# Editing a minibinder against a Dysgonomonas DUF4923 family protein

The target is a DUF4923 family protein from Dysgonomonas, possibly a single domain of it.

Target sequence: MKLKSFLSLFLFSAVLGVSFTSCDNDDDNNGGNNNADKLNGTLWKVSKTEANVEAKDSDIQKQVSDFIVKMNPEGGITYSFKDGKAQEKYGDKVFDLAKYTLKGDKIEFEKNDTTGISLTYKDSAIIGLSDVKKYVAEQLKIDTAQITKAEKKDTFISVLK

Starting binder sequence: SVFTLDEVFKIIAKRRGLSKEEAEEYKREFARAVKEAYGEEEEEEESEEELYKEAEEFLNYYQYLVYVFKPDISREELIDALEEAVMAALESQ

A model of the two together, with the target as the first chain:
Amino acid sequence: MKLKSFLSLFLFSAVLGVSFTSCDNDDDNNGGNNNADKLNGTLWKVSKTEANVEAKDSDIQKQVSDFIVKMNPEGGITYSFKDGKAQEKYGDKVFDLAKYTLKGDKIEFEKNDTTGISLTYKDSAIIGLSDVKKYVAEQLKIDTAQITKAEKKDTFISVLK
Amino acid sequence: SVFTLDEVFKIIAKRRGLSKEEAEEYKREFARAVKEAYGEEEEEEESEEELYKEAEEFLNYYQYLVYVFKPDISREELIDALEEAVMAALESQ
């Protein structure tokens, strides 16, 4: 197992609370039925990032907003979807994500009931909404109670030829 | 604030009874494991400072993903996850 896959596995083990207690065979009926897998074989690159911030102080609101719109790495963020698995490229680093399903417009990851990210496939784009309040508060050394909302909105467009 | 590379290894050293020298060796080995996984180097003329900078950037991004996927994570849970990830990377060589 390559180190990249290994570190990604530990990310999902620690964050998602996934237990490797069951070696179910290939047919996994969790997640239920989904639409035809329109995402399979597709690649999506971030084209725009916006901030939606509510804070008790307008100076904090501006500071947090400015930070969010500049959070993306050089090289951007890319999602790829193949054979029921998602992968995120963050700059030059690649992370294997959990299995995904497409339920209506929503891209859902296996066994993550508490995720702070929402991916919606609509109108030939993927919209990513991330709750970054706690992360940004810690990075900027702001009391989290000063921030009511800190949402990062990424618009991803297809890179298919 | 998120944990720095030095803070993580200071905590690991305390929890595992490592000497300062053993903790520094673990930190160096972790940084090299990160570089091997993501680096594209021709023959490793990279300074130790550059090596640790890349490991620090990886650690920051890992913590970002943790907060995005579990925004209610406590700092205690975060450091537990980081220790597990670091030690697993060291065991993978």

Every structure and outcome here is predicted by computation, and none comes from a binding experiment.

## Design 1: alanine in place of Phe69

The binder's Phe69, in helix 3, rests against the target's Phe12, Leu16, Phe109 and Ile117. Compared with the starting design, alanine here produces tighter predicted binding, and this design becomes the running best.

Ala69 touches the target's Thr115 and forms a backbone-to-backbone hydrogen bond with it. The binder's Ser1 and Val2 also gain contacts around the target's Glu138 and Gln139, while Leu65, Val68 and Pro71 lose some of theirs. Removing the bulky ring may let the binder settle into a better position.

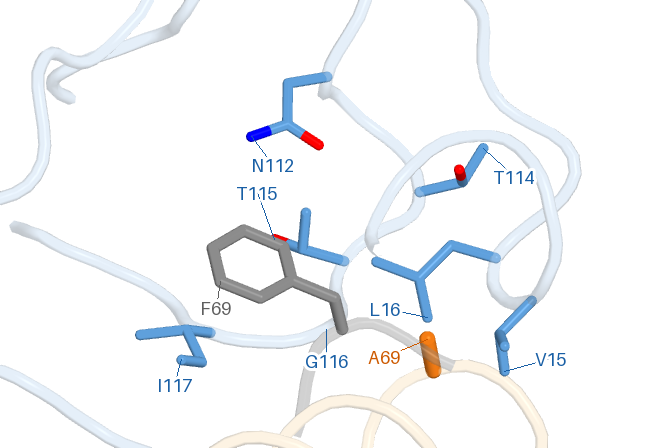
Alanine in place of Phe69 near the target's Leu16, Thr115 and Ile117, with the old side chain gray, the new one orange and target residues blue. In every panel, a dashed line is a polar contact in that particular model; a bond that most other predictions lack is treated as absent in the text.

## Design 2: lysine in place of Ala69

The binder's Ala69 lies against the target's Thr115, backbone bonded to backbone. Carrying lysine here, the binder is expected to attach less firmly, so alanine stays.

The complex cannot be modelled reliably, leaving the new contacts unknown. Since alanine outperforms both phenylalanine and lysine, a small side chain seems to suit this position.

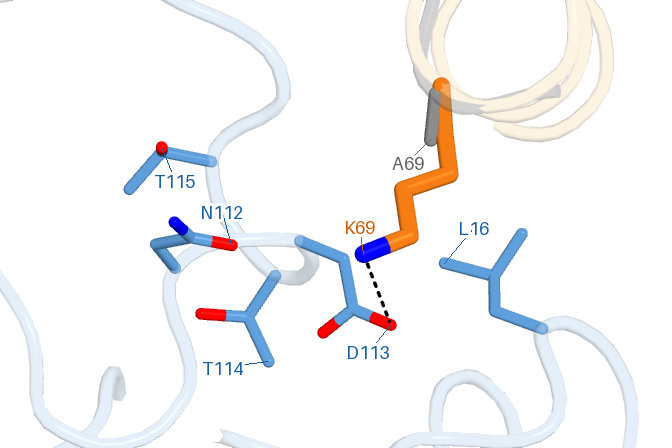
Lysine in place of Ala69, with the target's Leu16, Asp113 and Thr115.

## Design 3: lysine in place of Tyr64

The binder's Tyr64, in helix 3, touches the target's Met71, Ile117, Val132 and Tyr135 and hydrogen-bonds to Ser130. With lysine substituted, the predicted grip loosens greatly, and the edit is dropped.

No dependable arrangement emerges. A flexible, charged chain is probably a poor substitute for a broad ring in this largely hydrophobic patch.

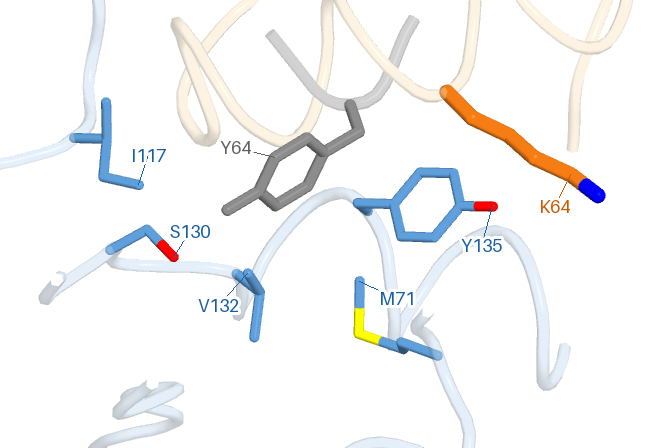
Lysine in place of Tyr64, with the target's Met71, Ile117, Ser130, Val132 and Tyr135.

## Design 4: tyrosine in place of Glu36, alanine in place of Lys70

The binder's Glu36, in helix 2, has no lasting contact with the target, while Lys70, in the loop after helix 3, leans on the target's Leu16. With both edits in place, the binder plausibly binds much worse according to the prediction. Neither is kept.

The binder's placement is uncertain, and this design alone cannot divide the blame between the edits.

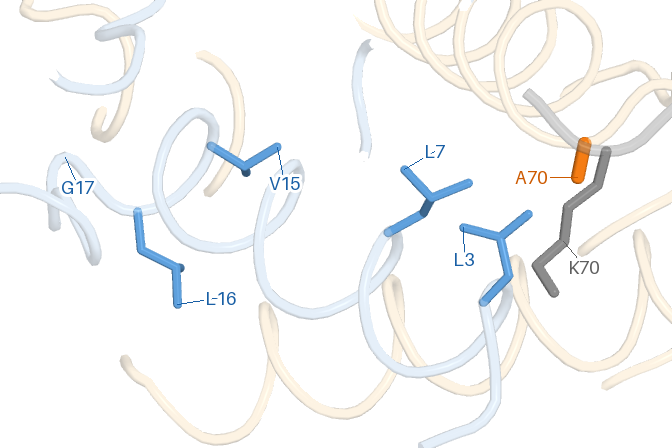
Alanine in place of Lys70, with the target's Val15, Leu16 and Gly17.

## Design 5: alanine in place of Glu40

The binder's Glu40, in the loop after helix 2, forms a salt bridge with the target's Lys89 and lies against Asp92, sharing a backbone hydrogen bond with it. If tested, alanine should come out about level with the running best, the prediction suggests. Glu40 stays.

Ala40 keeps the backbone bond but gives up the side-chain contacts. The salt bridge may be worth little because it also brings a negative charge near the target's Asp92.

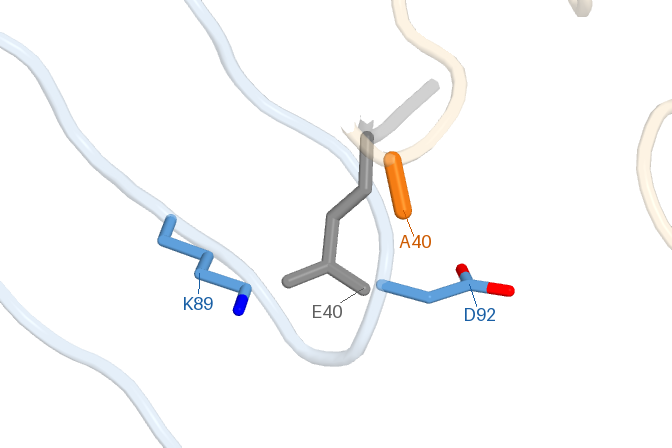
Alanine in place of Glu40, with the target's Lys89 and Asp92.

## Design 6: tryptophan in place of Tyr67, valine in place of Ala88

The binder's Tyr67, in helix 3, contacts the target's Lys134, Tyr135 and Glu138, and its Ala88, in helix 4, meets the target's Phe10. Compared with the running best, these edits produce far looser predicted binding and are discarded.

The modelled complex is too uncertain to read. Both edits add bulk at existing contacts, so crowding at either site is possible.

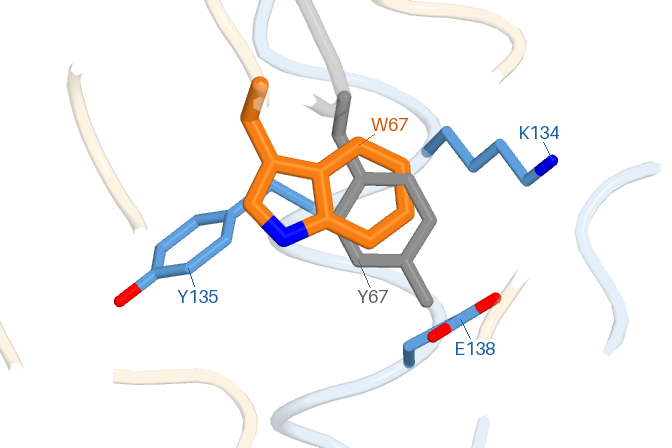
Tryptophan in place of Tyr67, with the target's Lys134, Tyr135 and Glu138.

## Design 7: alanine in place of Lys70

The binder's Lys70, which touches the target's Leu16, now changes on its own. Carrying alanine here, the binder is predicted to attach less firmly, and lysine is retained.

Again there is no trustworthy placement. Lysine's long hydrocarbon stem may supply a contact that alanine cannot reach, though its charge could also matter. The setback is smaller than in design 4, suggesting that Tyr36 adds a cost there.

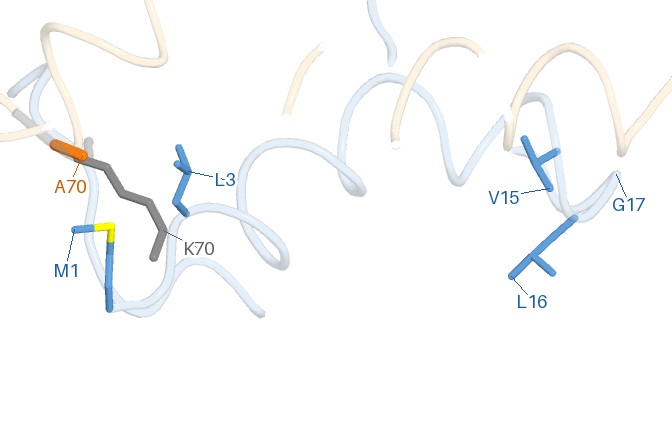
Alanine in place of Lys70, with the target's Leu3, Val15 and Leu16.

## Design 8: tryptophan in place of Ala85

The binder's Ala85, in helix 4, sits against the target's Phe10. Altering it to tryptophan weakens the computed grip, so the running best stands.

The new contacts cannot be established. There may be too little room for a large double ring where a methyl group already reaches the target.

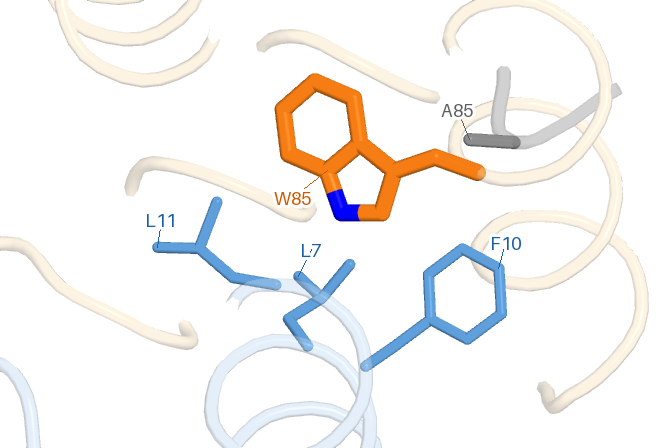
Tryptophan in place of Ala85, with the target's Leu7, Phe10 and Leu11.

## Design 9: isoleucine in place of Val2, aspartate in place of Asn60

The binder's Val2, near its amino terminus, touches the target's Tyr135 and Gln139, and its Asn60, in helix 3, only grazes that pair. With both edits in place, the binder is predicted to bind much better. This is the new running best.

Asp60 hydrogen-bonds to the target's Tyr135 and Gln139, and Ile2 lies against Glu138, while the binder's Ala69 loses its hold on Thr115. A carboxylate is a strong hydrogen-bond acceptor, and isoleucine offers more nonpolar surface than valine. Either or both could explain the gain, as neither is tried alone.

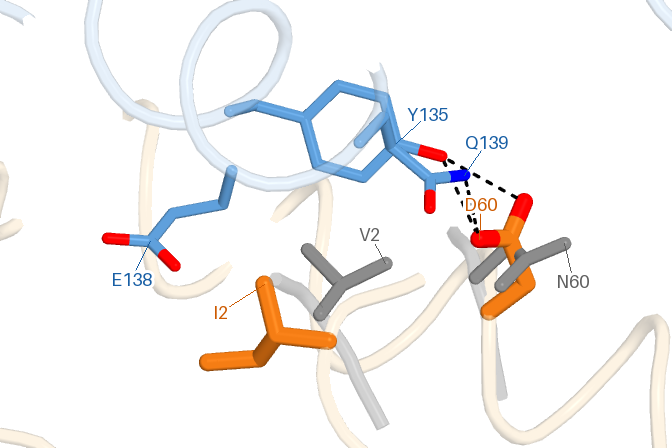
Isoleucine in place of Val2 and aspartate in place of Asn60, with the target's Tyr135, Glu138 and Gln139.

## Design 10: phenylalanine in place of Val66

The binder's Val66, in helix 3, lightly brushes the target's Val15. On the prediction, phenylalanine should come out far behind the running best, and it is not adopted.

Phe66 makes fuller contact, reaching the target's Ala14 and Val15, but the binder's Glu57 loses its salt bridge with the target's Lys93. The ring may shift helix 3, gaining local contact at the expense of the overall fit.

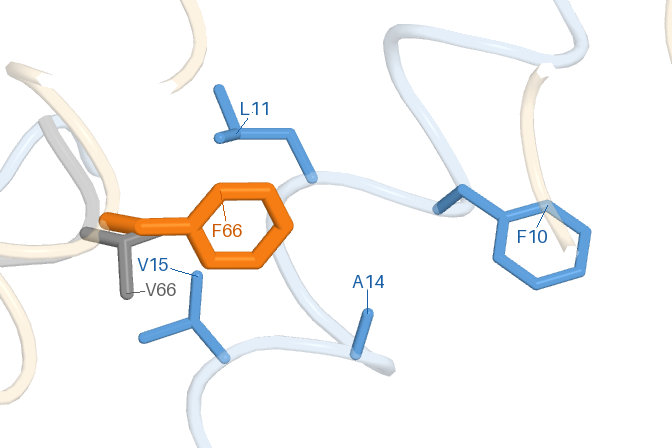
Phenylalanine in place of Val66, with the target's Leu11, Ala14 and Val15.

## Design 11: valine in place of Pro71, glycine in place of Ala88

The binder's Pro71, in the loop after helix 3, just reaches the target's Lys134, and its Ala88 now rests on the target's Phe6. Together the edits produce much looser predicted binding than the running best, and both are dropped.

Val71 skims the target's Thr115, Gly116, Asp131 and Lys134, and Gly88 hardly meets Phe6. Some nonpolar contacts appear elsewhere, but the binder's Tyr38 loses its backbone bond to the target's Val94, and Glu40 its salt bridge. Losing proline can loosen a loop and glycine can destabilize a helix, so either edit may be responsible.

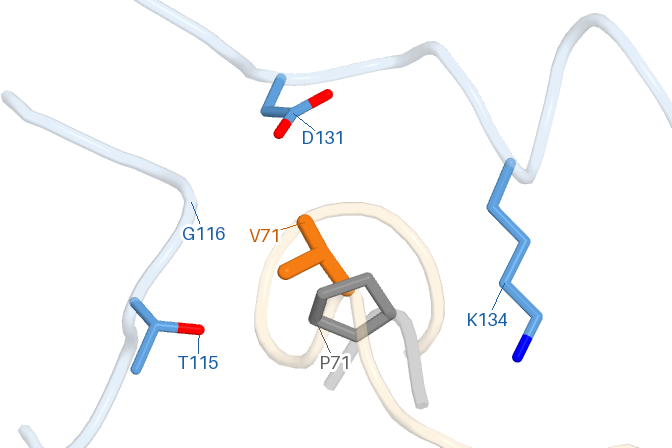
Valine in place of Pro71, with the target's Thr115, Gly116, Asp131 and Lys134.

## Design 12: leucine in place of Tyr38

The binder's Tyr38, in helix 2, hydrogen-bonds to the backbone of the target's Leu7, Ser8 and Val94 and lies against Leu7, Ser8, Lys93 and Phe95. Carrying leucine, the binder is expected to attach far less firmly. Tyrosine stays.

Leu38 keeps only the contacts with Lys93 and Phe95, and the binder's Glu40 loses its salt bridge. Tyrosine apparently ties a target helix to a target strand, a job for which leucine lacks both the reach and the hydroxyl.

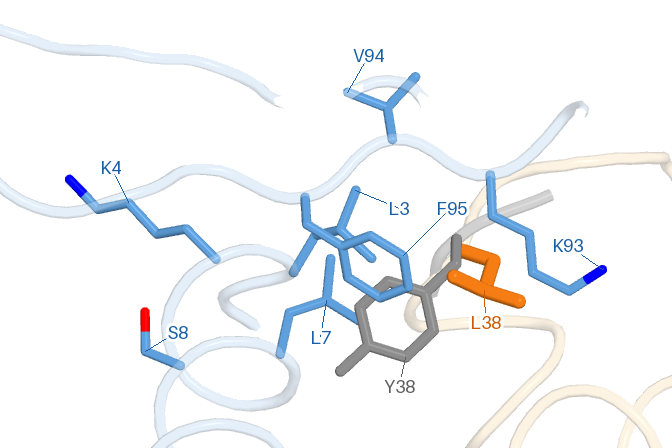
Leucine in place of Tyr38, with the target's Leu7, Ser8, Lys93, Val94 and Phe95.

## Design 13: phenylalanine in place of Tyr61

The binder's Tyr61, in helix 3, hydrogen-bonds to the target's Glu88 and nestles against Tyr90 and Phe95. Changing it to phenylalanine loosens the modelled grip sharply, and the edit is set aside.

No reliable complex is obtained. Because only a hydroxyl is removed, the bond to Glu88 is probably an important anchor.

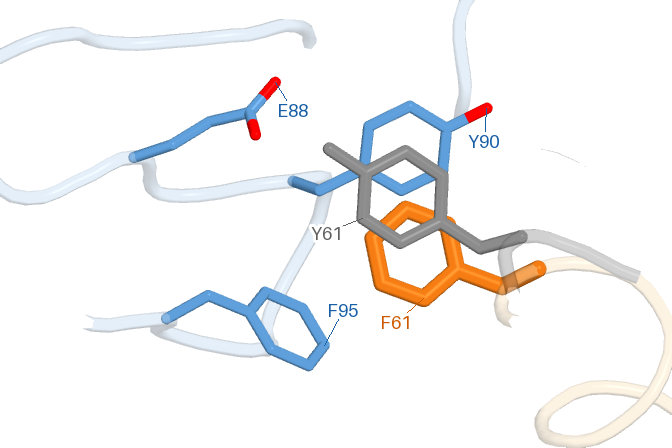
Phenylalanine in place of Tyr61, with the target's Glu88, Tyr90 and Phe95.

## Design 14: alanine in place of Glu84

The binder's Glu84, in helix 4, touches the target's Phe10. With alanine in place, the binder plausibly binds about the same, going by the prediction, and the running best is unchanged.

Ala84 still touches Phe10, so the contact seems to need neither glutamate's length nor its charge.

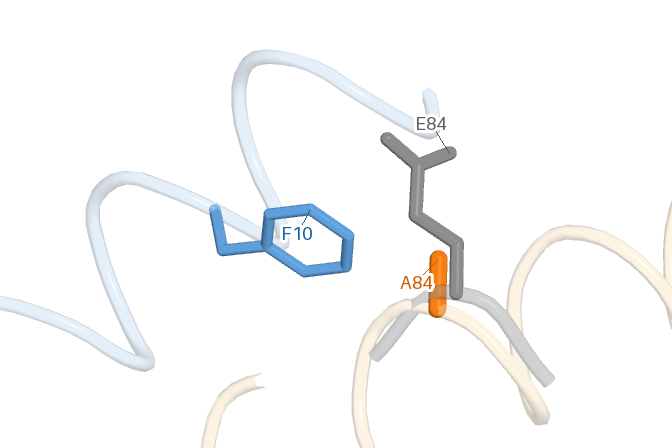
Alanine in place of Glu84, with the target's Phe10.

## Design 15: arginine in place of Leu65

The binder's Leu65, in helix 3, makes only glancing contact with the target's Val15 and Ile117. Arginine is predicted to come out ahead of the running best, and it is carried forward.

Arg65 lightly touches the target's Glu88, Thr115, Gly116 and Ile117. Elsewhere, the binder's Glu57 is no longer close to the like-charged Asp92 of the target, and Tyr64 loses its bond to Ser130. Attraction to Glu88 or reduced repulsion might help, but these contacts do not clearly explain the gain.

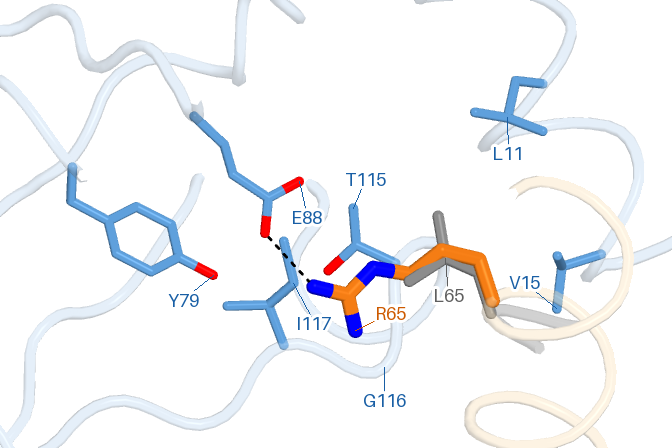
Arginine in place of Leu65, with the target's Glu88, Thr115, Gly116 and Ile117.

## Design 16: asparagine in place of Gly39

The binder's Gly39, in the loop after helix 2, grazes the target's Asp92. Compared with the running best, asparagine produces looser predicted binding and is not kept.

Asn39 finds no consistent partner, and the binder's Glu40 stops resting on Asp92, although Arg75 gains a salt bridge with the target's Glu138. Glycine's flexibility may help this loop lie against the target.

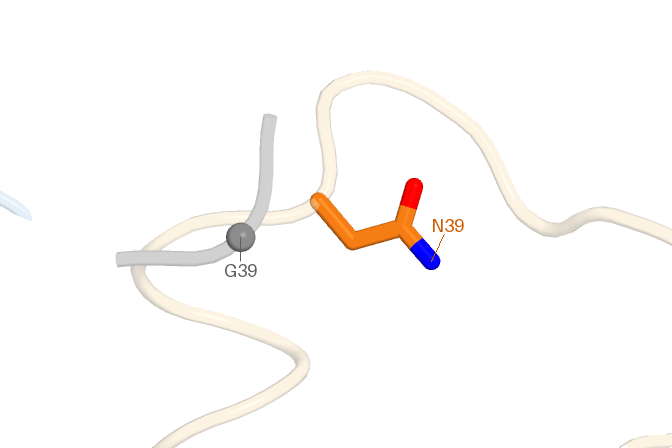
Asparagine in place of Gly39, with the old binder laid onto the new pose and no target residue near enough to be drawn.

## Design 17: arginine in place of Lys70

The binder's Lys70 now lies against the target's Val15. Carrying arginine, the binder is expected to attach with roughly equal firmness, so lysine remains.

Arg70 touches the target's Leu16 instead. Given the setback with alanine, a long, positively charged side chain seems to serve here, whichever of the two it is.

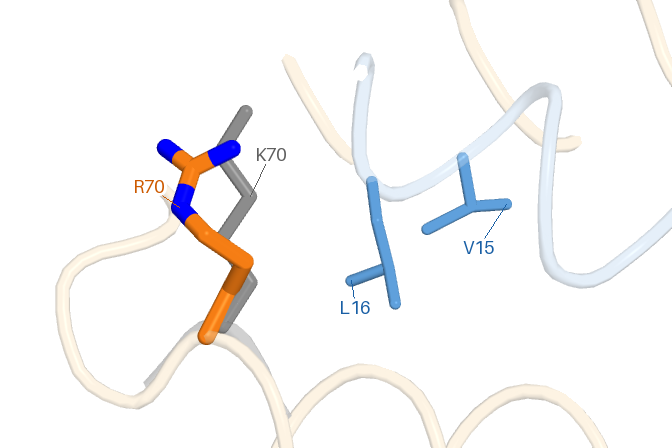
Arginine in place of Lys70, with the target's Val15 and Leu16.

## What this target wants from a binder

The overall best is design 15, which carries Ile2, Asp60, Arg65 and Ala69. Its interface is modelled with confidence, and its predicted binding is far better than that of the starting design.

Final binder sequence: SIFTLDEVFKIIAKRRGLSKEEAEEYKREFARAVKEAYGEEEEEEESEEELYKEAEEFLDYYQYRVYVAKPDISREELIDALEEAVMAALESQ

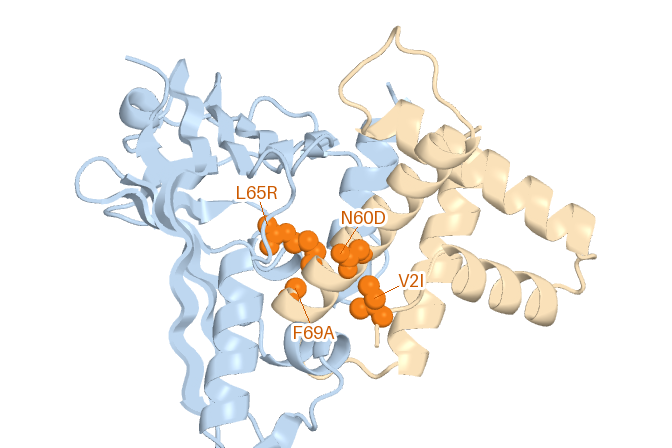
The whole final complex, with the target pale blue, the binder pale orange and the side chains that differ from the start as orange spheres.

The predictions favor a framework of binder tyrosines. Tyr38 links the target's Leu7 and Ser8 to Lys93 and Phe95, Tyr61 offers its hydroxyl to Glu88, and Tyr64 covers Met71 and Tyr135. The binder's Phe58, Tyr62 and Tyr67 and the salt bridge from Glu57 to the target's Lys93 also line the interface, though none is tested alone.

Near the target's Tyr135 and Gln139, the predictions favor Ile2 and Asp60 as a pair. Elsewhere in the binder they prefer arginine at 65, small side chains at 66, 69 and 85, glycine at 39, and lysine or arginine at 70. Positions 40 and 84 tolerate alanine.

They disfavor stripping the anchoring tyrosines of their rings or hydroxyls, and pushing large aromatic groups against the target's helical surface from Phe10 to Val15.